# Substitutions at a nanobody interface with a Bacteroidales pyrophosphokinase

A loop arginine, with its long arm and positively charged tip, marked one side of the site studied here, alongside hydrophobic helix residues and strands bearing glutamine and threonine. The target was 2-amino-4-hydroxy-6-hydroxymethyldihydropteridine pyrophosphokinase from Bacteroidales, and the binder was a 126-residue nanobody. Every structure and every effect on binding described here was computed, not measured.

Target sequence: MKYYLNIGTNLGDRHSNLMRAIALLSAGTGGCQVSSIVQSRAWGFDSPHDFLNVGVALTTSKTARQVLDWIHGIEAQLGSPCHRDAAGHYIDRLVDIDIVYIEQDTATHGRHSRWQQVTIDEPGLTVPHPHLMERPFFLTPLRQLRPATFES

Starting nanobody: QVQLVESGGGLVQAGGSLRLSCAVSGRTSNTFYMGWFRQAPGKEREFVATINRIFDDTLYADSVKGRFTISRDTAKNMVFLQMNSLKIEDTALYYCAVTLLTPGLDVESVSDVAYWGQGTQVTVSS

Co-folded model of the target and the binder:
Amino acid sequence: MKYYLNIGTNLGDRHSNLMRAIALLSAGTGGCQVSSIVQSRAWGFDSPHDFLNVGVALTTSKTARQVLDWIHGIEAQLGSPCHRDAAGHYIDRLVDIDIVYIEQDTATHGRHSRWQQVTIDEPGLTVPHPHLMERPFFLTPLRQLRPATFES
Amino acid sequence: QVQLVESGGGLVQAGGSLRLSCAVSGRTSNTFYMGWFRQAPGKEREFVATINRIFDDTLYADSVKGRFTISRDTAKNMVFLQMNSLKIEDTALYYCAVTLLTPGLDVESVSDVAYWGQGTQVTVSS
Repeated sequence: MKYYLNIGTNLGDRHSNLMRAIALLSAGTGGCQVSSIVQSRAWGFDSPHDFLNVGVALTTSKTARQVLDWIHGIEAQLGSPCHRDAAGHYIDRLVDIDIVYIEQDTATHGRHSRWQQVTIDEPGLTVPHPHLMERPFFLTPLRQLRPATFES
Repeated sequence: QVQLVESGGGLVQAGGSLRLSCAVSGRTSNTFYMGWFRQAPGKEREFVATINRIFDDTLYADSVKGRFTISRDTAKNMVFLQMNSLKIEDTALYYCAVTLLTPGLDVESVSDVAYWGQGTQVTVSS
């Protein structure tokens, strides 16, 4: 299946956090596609605490539950050793990684694209992401990684 | 709840053009396919065209390819059907349709449509 992930970070060295997460994802799957980075302002003005988001596309035979467990492991790895701020509190995690969208090969259907969307609604696992349509930081990277397909 | 309101139907001569509009309102956060079906007199409702709200992918019935163009306005939550080179056999009641994502979704299937509009009549005369 082809997985479309989103990595978000608003704490610490945000660019370094994204690059480390991408490296771990790429190493675990033998390569991935990466979108442009999107900055989201929390309160309508720029801040060093604003979110940076990036999309990642990768192909794996893992199930969605296995991918979810895998990305939770990456989040824990990246968040555990870092300090939050001058107050000395740890951040639970420096990155949030979400499964945004999934496609699978449907080579048996002549009227559809080669890839069919996957829908999942299980405890703690909803695909497409339930807020995909409301969050530009999910939509913009996703659309870069998966441009429109026009059938005739 | 999702509400669909069609407009733009009417009487037109063969070879002419019409543009149908559908305004989509309500809880649209999980509406992923917006499209058009039609029902000619004495026939079953059939798929015409659909557009994916995530990627703007389009799909057309073979009978309308090259003549009809589906599009949408992302800011206004509207979907449009530009119908060119109209034929007498295009005469039908045209329905705006919205599908939700479900496992095994067939966007061409009437049974997988979640919400229907009231329909707008298109009549093509010779």

Residues are numbered sequentially along each chain, without an antibody numbering scheme, and all substitutions were in the binder. In the starting model, CDR2 placed I54 and F55 against target Y101, while D57 formed a salt bridge with the loop arginine, target R146. From CDR1, F32 and Y33 met target M133 and Q117, respectively. CDR3 reached target Q117, T119 and P128.

## 1. F32L, D56Y and L105M

The variant combining F32L, D56Y and L105M ranked worse than the starting design, which was retained. F32 had rested against target M133, D56 had grazed target A148, and L105 had lacked a steady partner. The variant could not be placed confidently on the target, and the loss could not be assigned to any one substitution.

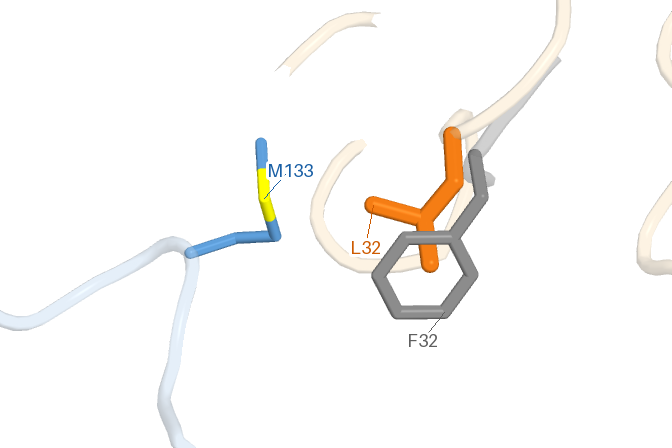
F32L is overlaid on the earlier pose, with the old side chain in gray, the new one in orange and target M133 in blue. These views use one predicted model apiece and draw its polar contacts as dashes; some don't hold up in repeat predictions, and the text doesn't count them.

## 2. D57N

D57N produced a large predicted loss and was discarded. The aspartate had paired with target R146 and hydrogen-bonded to the backbone of target T149, whereas the asparagine variant had no reliable pose. Because asparagine keeps nearly the same shape but is neutral, the negative charge was probably what mattered.

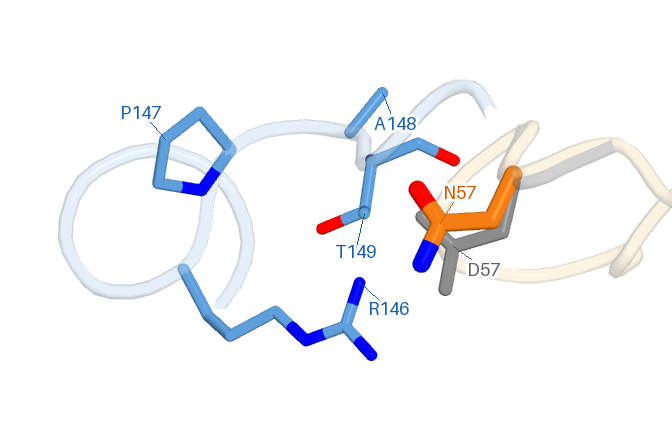
D57N is overlaid on the earlier pose beside target R146, P147, A148 and T149.

## 3. R53E, D56S and D57F

Together, R53E, D56S and D57F were far inferior by the score, so the starting design stood. R53 had contacted target M133 and made a backbone hydrogen bond to target R143, but no dependable arrangement emerged for the variant. Removing the D57 carboxylate from beside target R146 was a plausible cause, although the charge reversal at 53 and the serine at 56 may have contributed.

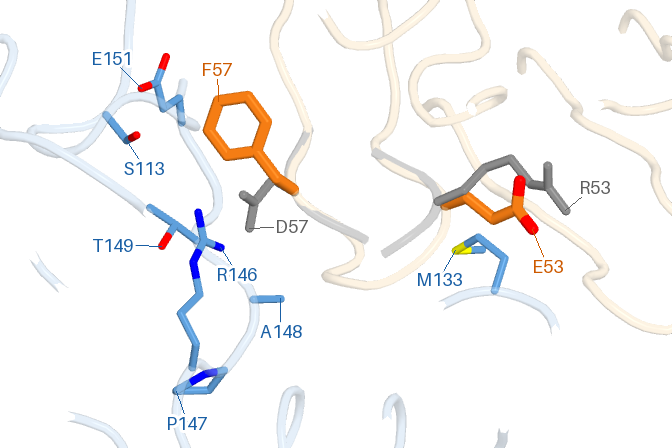
D57F and R53E are superimposed on the earlier pose near target M133, R146 and T149.

## 4. T31I, L101P and D112S

T31I, L101P and D112S were jointly predicted to stabilize the complex, and all three were carried forward. Binder L101 had lain against target Q117 and P128; in a shifted pose, P101 made a backbone-to-backbone hydrogen bond with target T119. Binder Y33 and N52 gained hydrogen bonds to target Q117. Binder R72 no longer lay near the like-charged target R143, although R53 lost its bond to that residue.

Proline may have restricted CDR3 to a shape suited to the target strand. Binder positions 31 and 112 had no steady contacts before or after, but indirect effects from them could not be excluded.

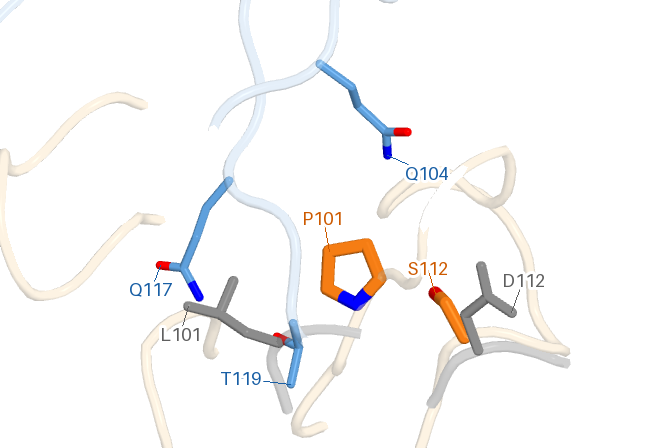
L101P and D112S are shown with target Q104, Q117 and T119, with the old binder laid onto the new pose.

## 5. D57H

With D57H, the nanobody was much less likely to bind, by the model, than the best design so far, and the substitution was dropped. The aspartate's contacts with target R146 and T149 gave way to an uncertain placement. Histidine is bulkier and mostly neutral, so this result, like that for asparagine, suggested a need for negative charge opposite the arginine.

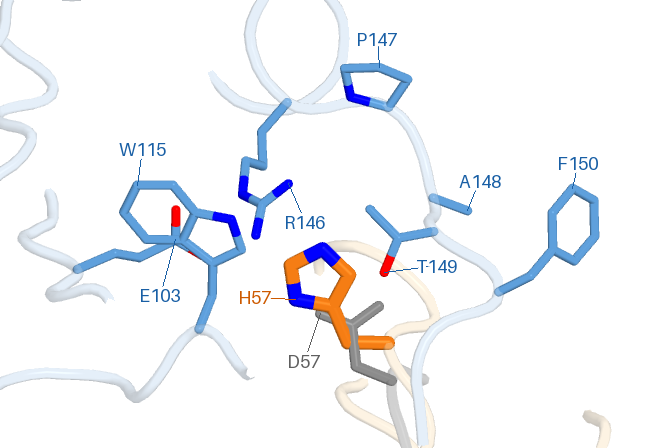
D57H is shown among target residues including E103, W115, R146 and T149.

## 6. Y33W

Y33W ranked worse and was not kept. The tyrosine had pressed against target Q117 and hydrogen-bonded to its backbone, whereas tryptophan only brushed that residue. The bond from binder N52 to target Q117 also disappeared, as did packing between binder L100 and target T119. The larger ring, lacking a hydroxyl, apparently fitted this polar strand less well.

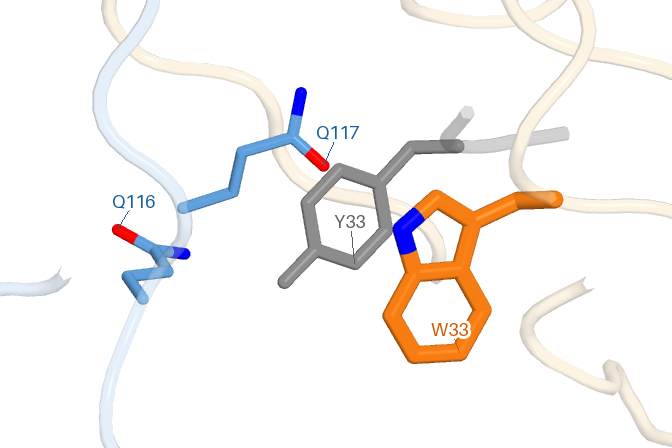
Y33W is shown beside target Q116 and Q117.

## 7. D56G

D56G gave a predicted gain and joined the best design so far. This CDR2 aspartate had leaned on target F150, while glycine made no lasting contact. Elsewhere, binder D106 gained packing against target T106, and I54 lost contact with target Y101. These exchanges did not clearly explain the gain; glycine may have allowed the loop a more comfortable backbone conformation.

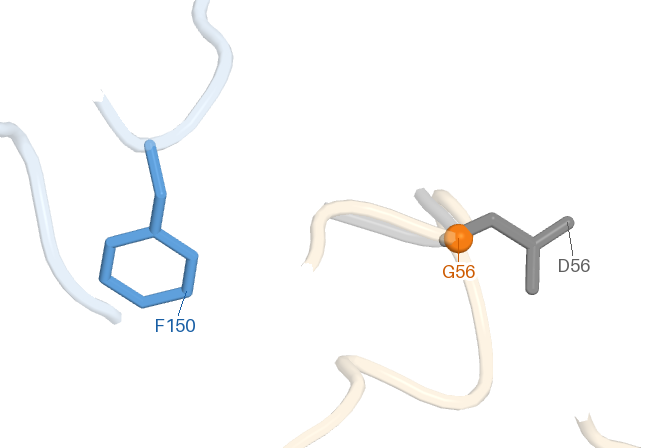
D56G is shown next to target F150.

## 8. Y33L, F55L and L100P

Y33L, F55L and L100P left the ranking essentially unchanged and were not adopted. The pose moved: L33 met target F150 instead of Q117, L55 kept target Y101 and L142 but exchanged R143 and R146 for P147, and P100 lost the leucine's contact with target T119.

The D57 salt bridge and P101 backbone bond disappeared, while binder R27 paired with target D121 and N30 hydrogen-bonded to target T119. The new contacts may have offset the losses, so the tie did not show that each substitution was harmless.

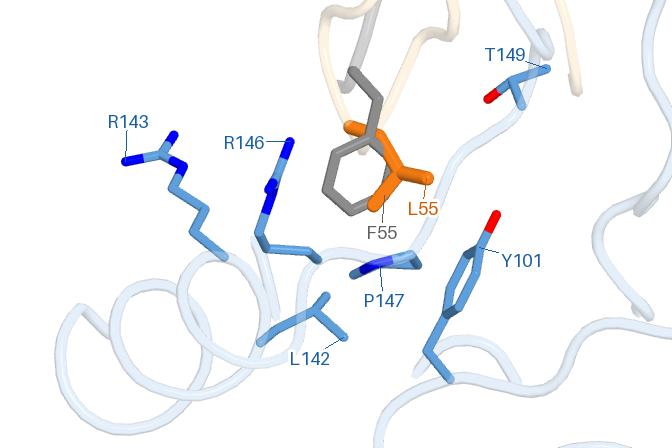
F55L is shown with target Y101, L142, R143, R146, P147 and T149.

## 9. N52Y

N52Y was predicted to destabilize the complex greatly and was rejected. Tyrosine preserved this CDR2 position's hydrogen bond to target Y101 and added packing against target R146. However, the pose shifted, separating binder Y33 from target Q117 and L59 from target R114. Accommodating the ring probably cost more across the interface than the new contacts returned.

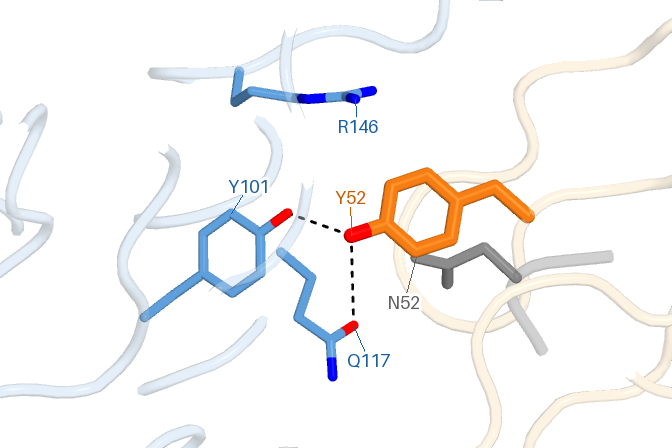
N52Y is shown amid target Y101, Q117 and R146.

## 10. Y33H, I54K and D57G

The variant carrying Y33H, I54K and D57G ranked far worse and was set aside. Y33 had engaged target Q117, I54 had contacted target M133 and R143, and D57 had paired with target R146. No trustworthy pose remained. Losing the acid and placing lysine beside a hydrophobic surface were both plausible penalties, but neither could be separated from the change at 33.

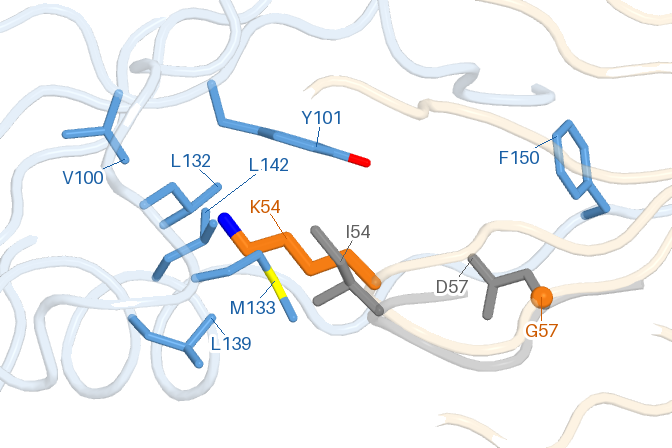
I54K and D57G are overlaid on the earlier pose near target Y101, L132, M133 and F150.

## 11. S111N

S111N brought a large predicted loss, so serine was retained. Neither side chain at this CDR3 position contacted the target steadily. Nevertheless, the pose changed: binder Y33 left target Q117, L100 left target T119, and R72 again approached the positive charge of target R143. Local contacts offered no explanation, although an effect on CDR3 conformation was possible.

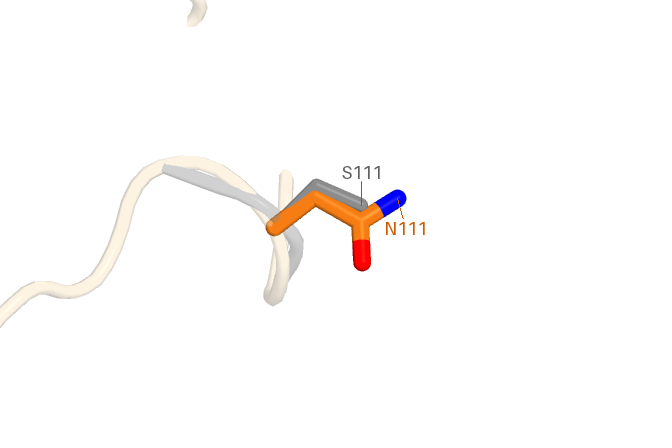
S111N is shown with the old binder laid onto the new pose and no target residue close enough to draw.

## 12. F32L, F55G and G104Y

F32L, F55G and G104Y made binding far less likely, by the model, and none was kept. F32 had touched target Q117 and P128, F55 had covered target Y101, L142, R143 and R146, and binder G104 had made a backbone hydrogen bond to target Q104. The variant's placement was unresolved. Removing two aromatic rings could have weakened packing, while replacing a glycine could have strained CDR3.

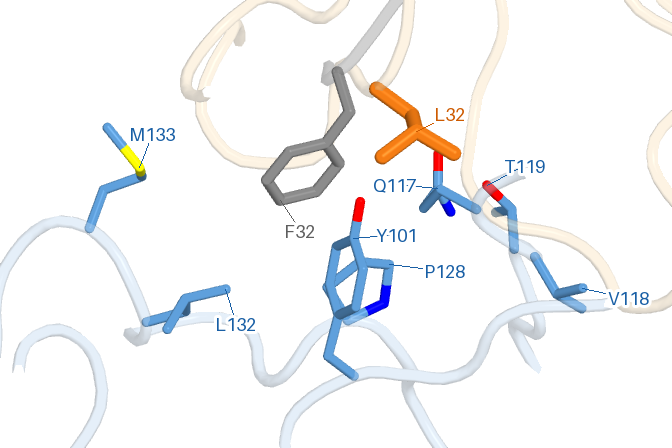
F32L is superimposed on the earlier pose near target Q117, P128 and M133.

## 13. R53W

R53W was superior by the score and was carried forward. By this stage, the CDR2 arginine had no persistent target contact, and tryptophan made none either, so the contacts did not account for the gain. Removing a positive charge from a loop facing target arginines, or altering that loop's shape, might have helped.

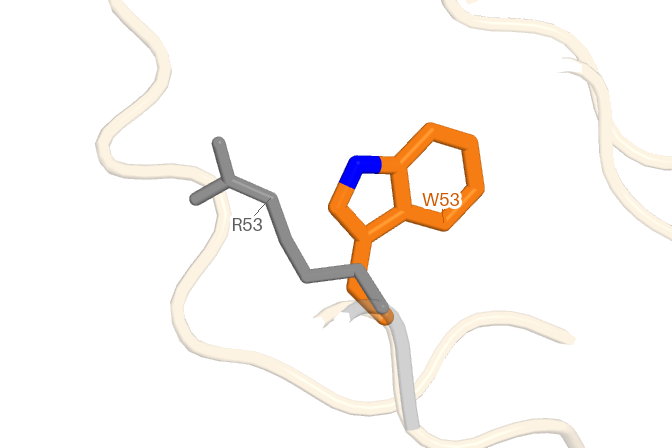
R53W is shown with no target residue near enough to be drawn.

## 14. N52E, P101L and L105G

The combination of N52E, P101L and L105G ranked far below the best design so far and was discarded. E52 kept the hydrogen bond to target Y101 but lost that to target Q117. Binder L101 and G105 preserved their backbone bonds to target T119 and Q104, and L101 also touched target Q116.

Elsewhere, binder I31 lost contact with target Q117 and M133, and T102 lost its bond to target Q104. Proline was thus unnecessary for the T119 bond itself, and the loss could not be traced to one substitution.

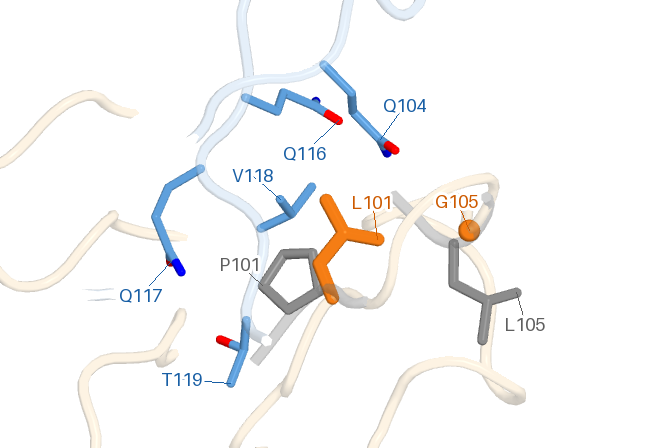
P101L and L105G are shown with target Q104, Q116, Q117, V118 and T119.

## 15. F32Y

F32Y made no appreciable difference to predicted binding, and phenylalanine stayed. Both rings only skimmed target Q117. This CDR1 position had become peripheral, and the added hydroxyl apparently found neither a useful partner nor an obstacle.

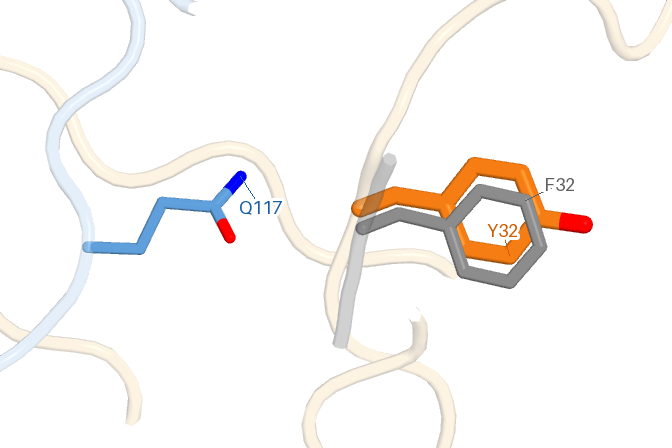
F32Y is shown beside target Q117.

## 16. D106Y

D106Y ranked about level with the best design so far and was not adopted. The CDR3 aspartate had touched only target T106, whereas tyrosine also reached target Q104, H109, R111 and Q116, hydrogen-bonding to H109. Binder E108 gained a bond to target Q116, but I31 lost its bond to target Q117 and L59 parted from target R114. Those losses may have cancelled the benefit of broader contact.

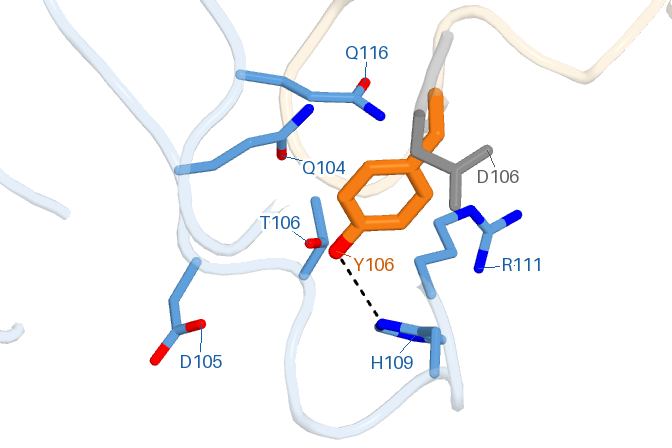
D106Y is shown among target Q104, D105, T106, H109, R111 and Q116.

## 17. F55L

F55L, this time alone, was inferior by the score and was dropped. Leucine still contacted target Y101, L142 and R146 but no longer reached R143. Binder I54 gained packing, while I31 and D106 lost some, and D57 came near the like-charged target E103. The smaller side chain probably covered the patch less well, a cost that the accompanying substitutions and shifted pose may have masked in variant 8.

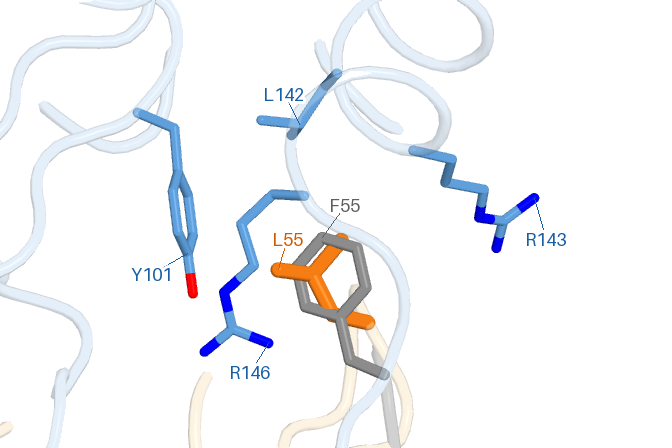
F55L is shown against target Y101, L142, R143 and R146.

## 18. F55W

F55W was predicted to leave the complex about as stable, so phenylalanine remained. Tryptophan preserved the packing against target Y101, L142, R143 and R146. It also hydrogen-bonded to target Y101, but binder N52 lost its own bond to that residue, and D106 left target T106. The patch appeared to accept either aromatic ring, with the new hydrogen bond merely replacing an old one.

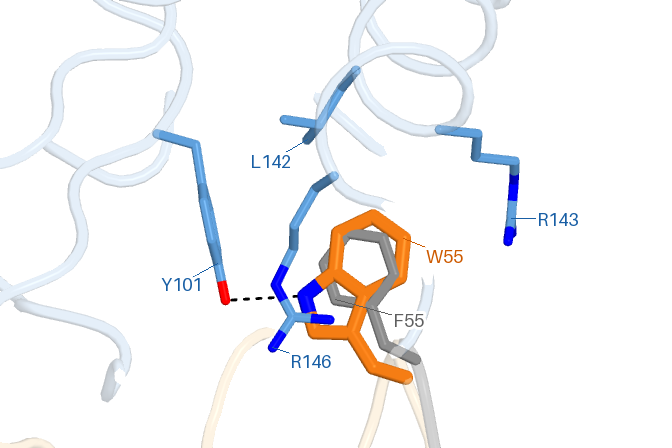
F55W is shown against target Y101, L142, R143 and R146.

## The final design and what the predictions favored

The best design overall was variant 13, which carried T31I, R53W, D56G, L101P and D112S. It ranked far better than the start, and its interface was predicted with moderate confidence.

Final nanobody: QVQLVESGGGLVQAGGSLRLSCAVSGRTSNIFYMGWFRQAPGKEREFVATINWIFGDTLYADSVKGRFTISRDTAKNMVFLQMNSLKIEDTALYYCAVTLPTPGLDVESVSSVAYWGQGTQVTVSS

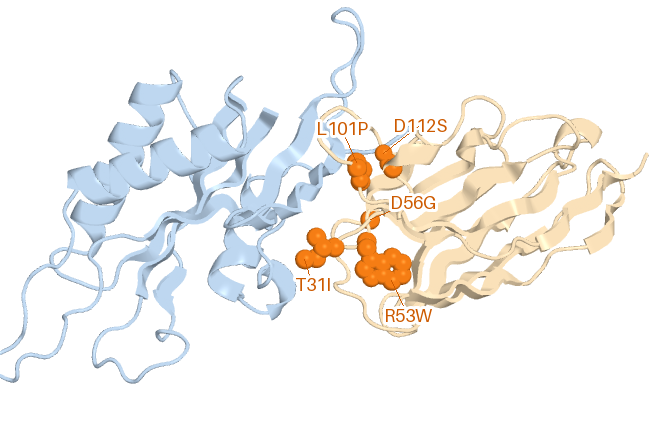
The final complex is shown with the target in pale blue, the binder in pale orange and the side chains that differ from the start as orange spheres.

In CDR2, the predictions favored aspartate at 57 opposite target R146, an aromatic ring at 55 across target Y101, L142, R143 and R146, and a compact polar asparagine at 52. Hydrophobic I54 lay against target M133, although it was never varied alone. In CDR1, they favored tyrosine at 33 against target Q117. CDR3 formed backbone hydrogen bonds to target Q104, Q116 and T119, suggesting that its shape mattered more than added side-chain contact. Glycine at 56, tryptophan at 53 and serine at 111 were also preferred, despite lacking steady target contacts.

The predictions argued against removing the charge at binder position 57, introducing a bulky ring at 52, enlarging the ring at 33 or shrinking the side chain at 55. Extra contacts brought no predicted advantage when they came at the expense of the hydrogen bonds to target Q117.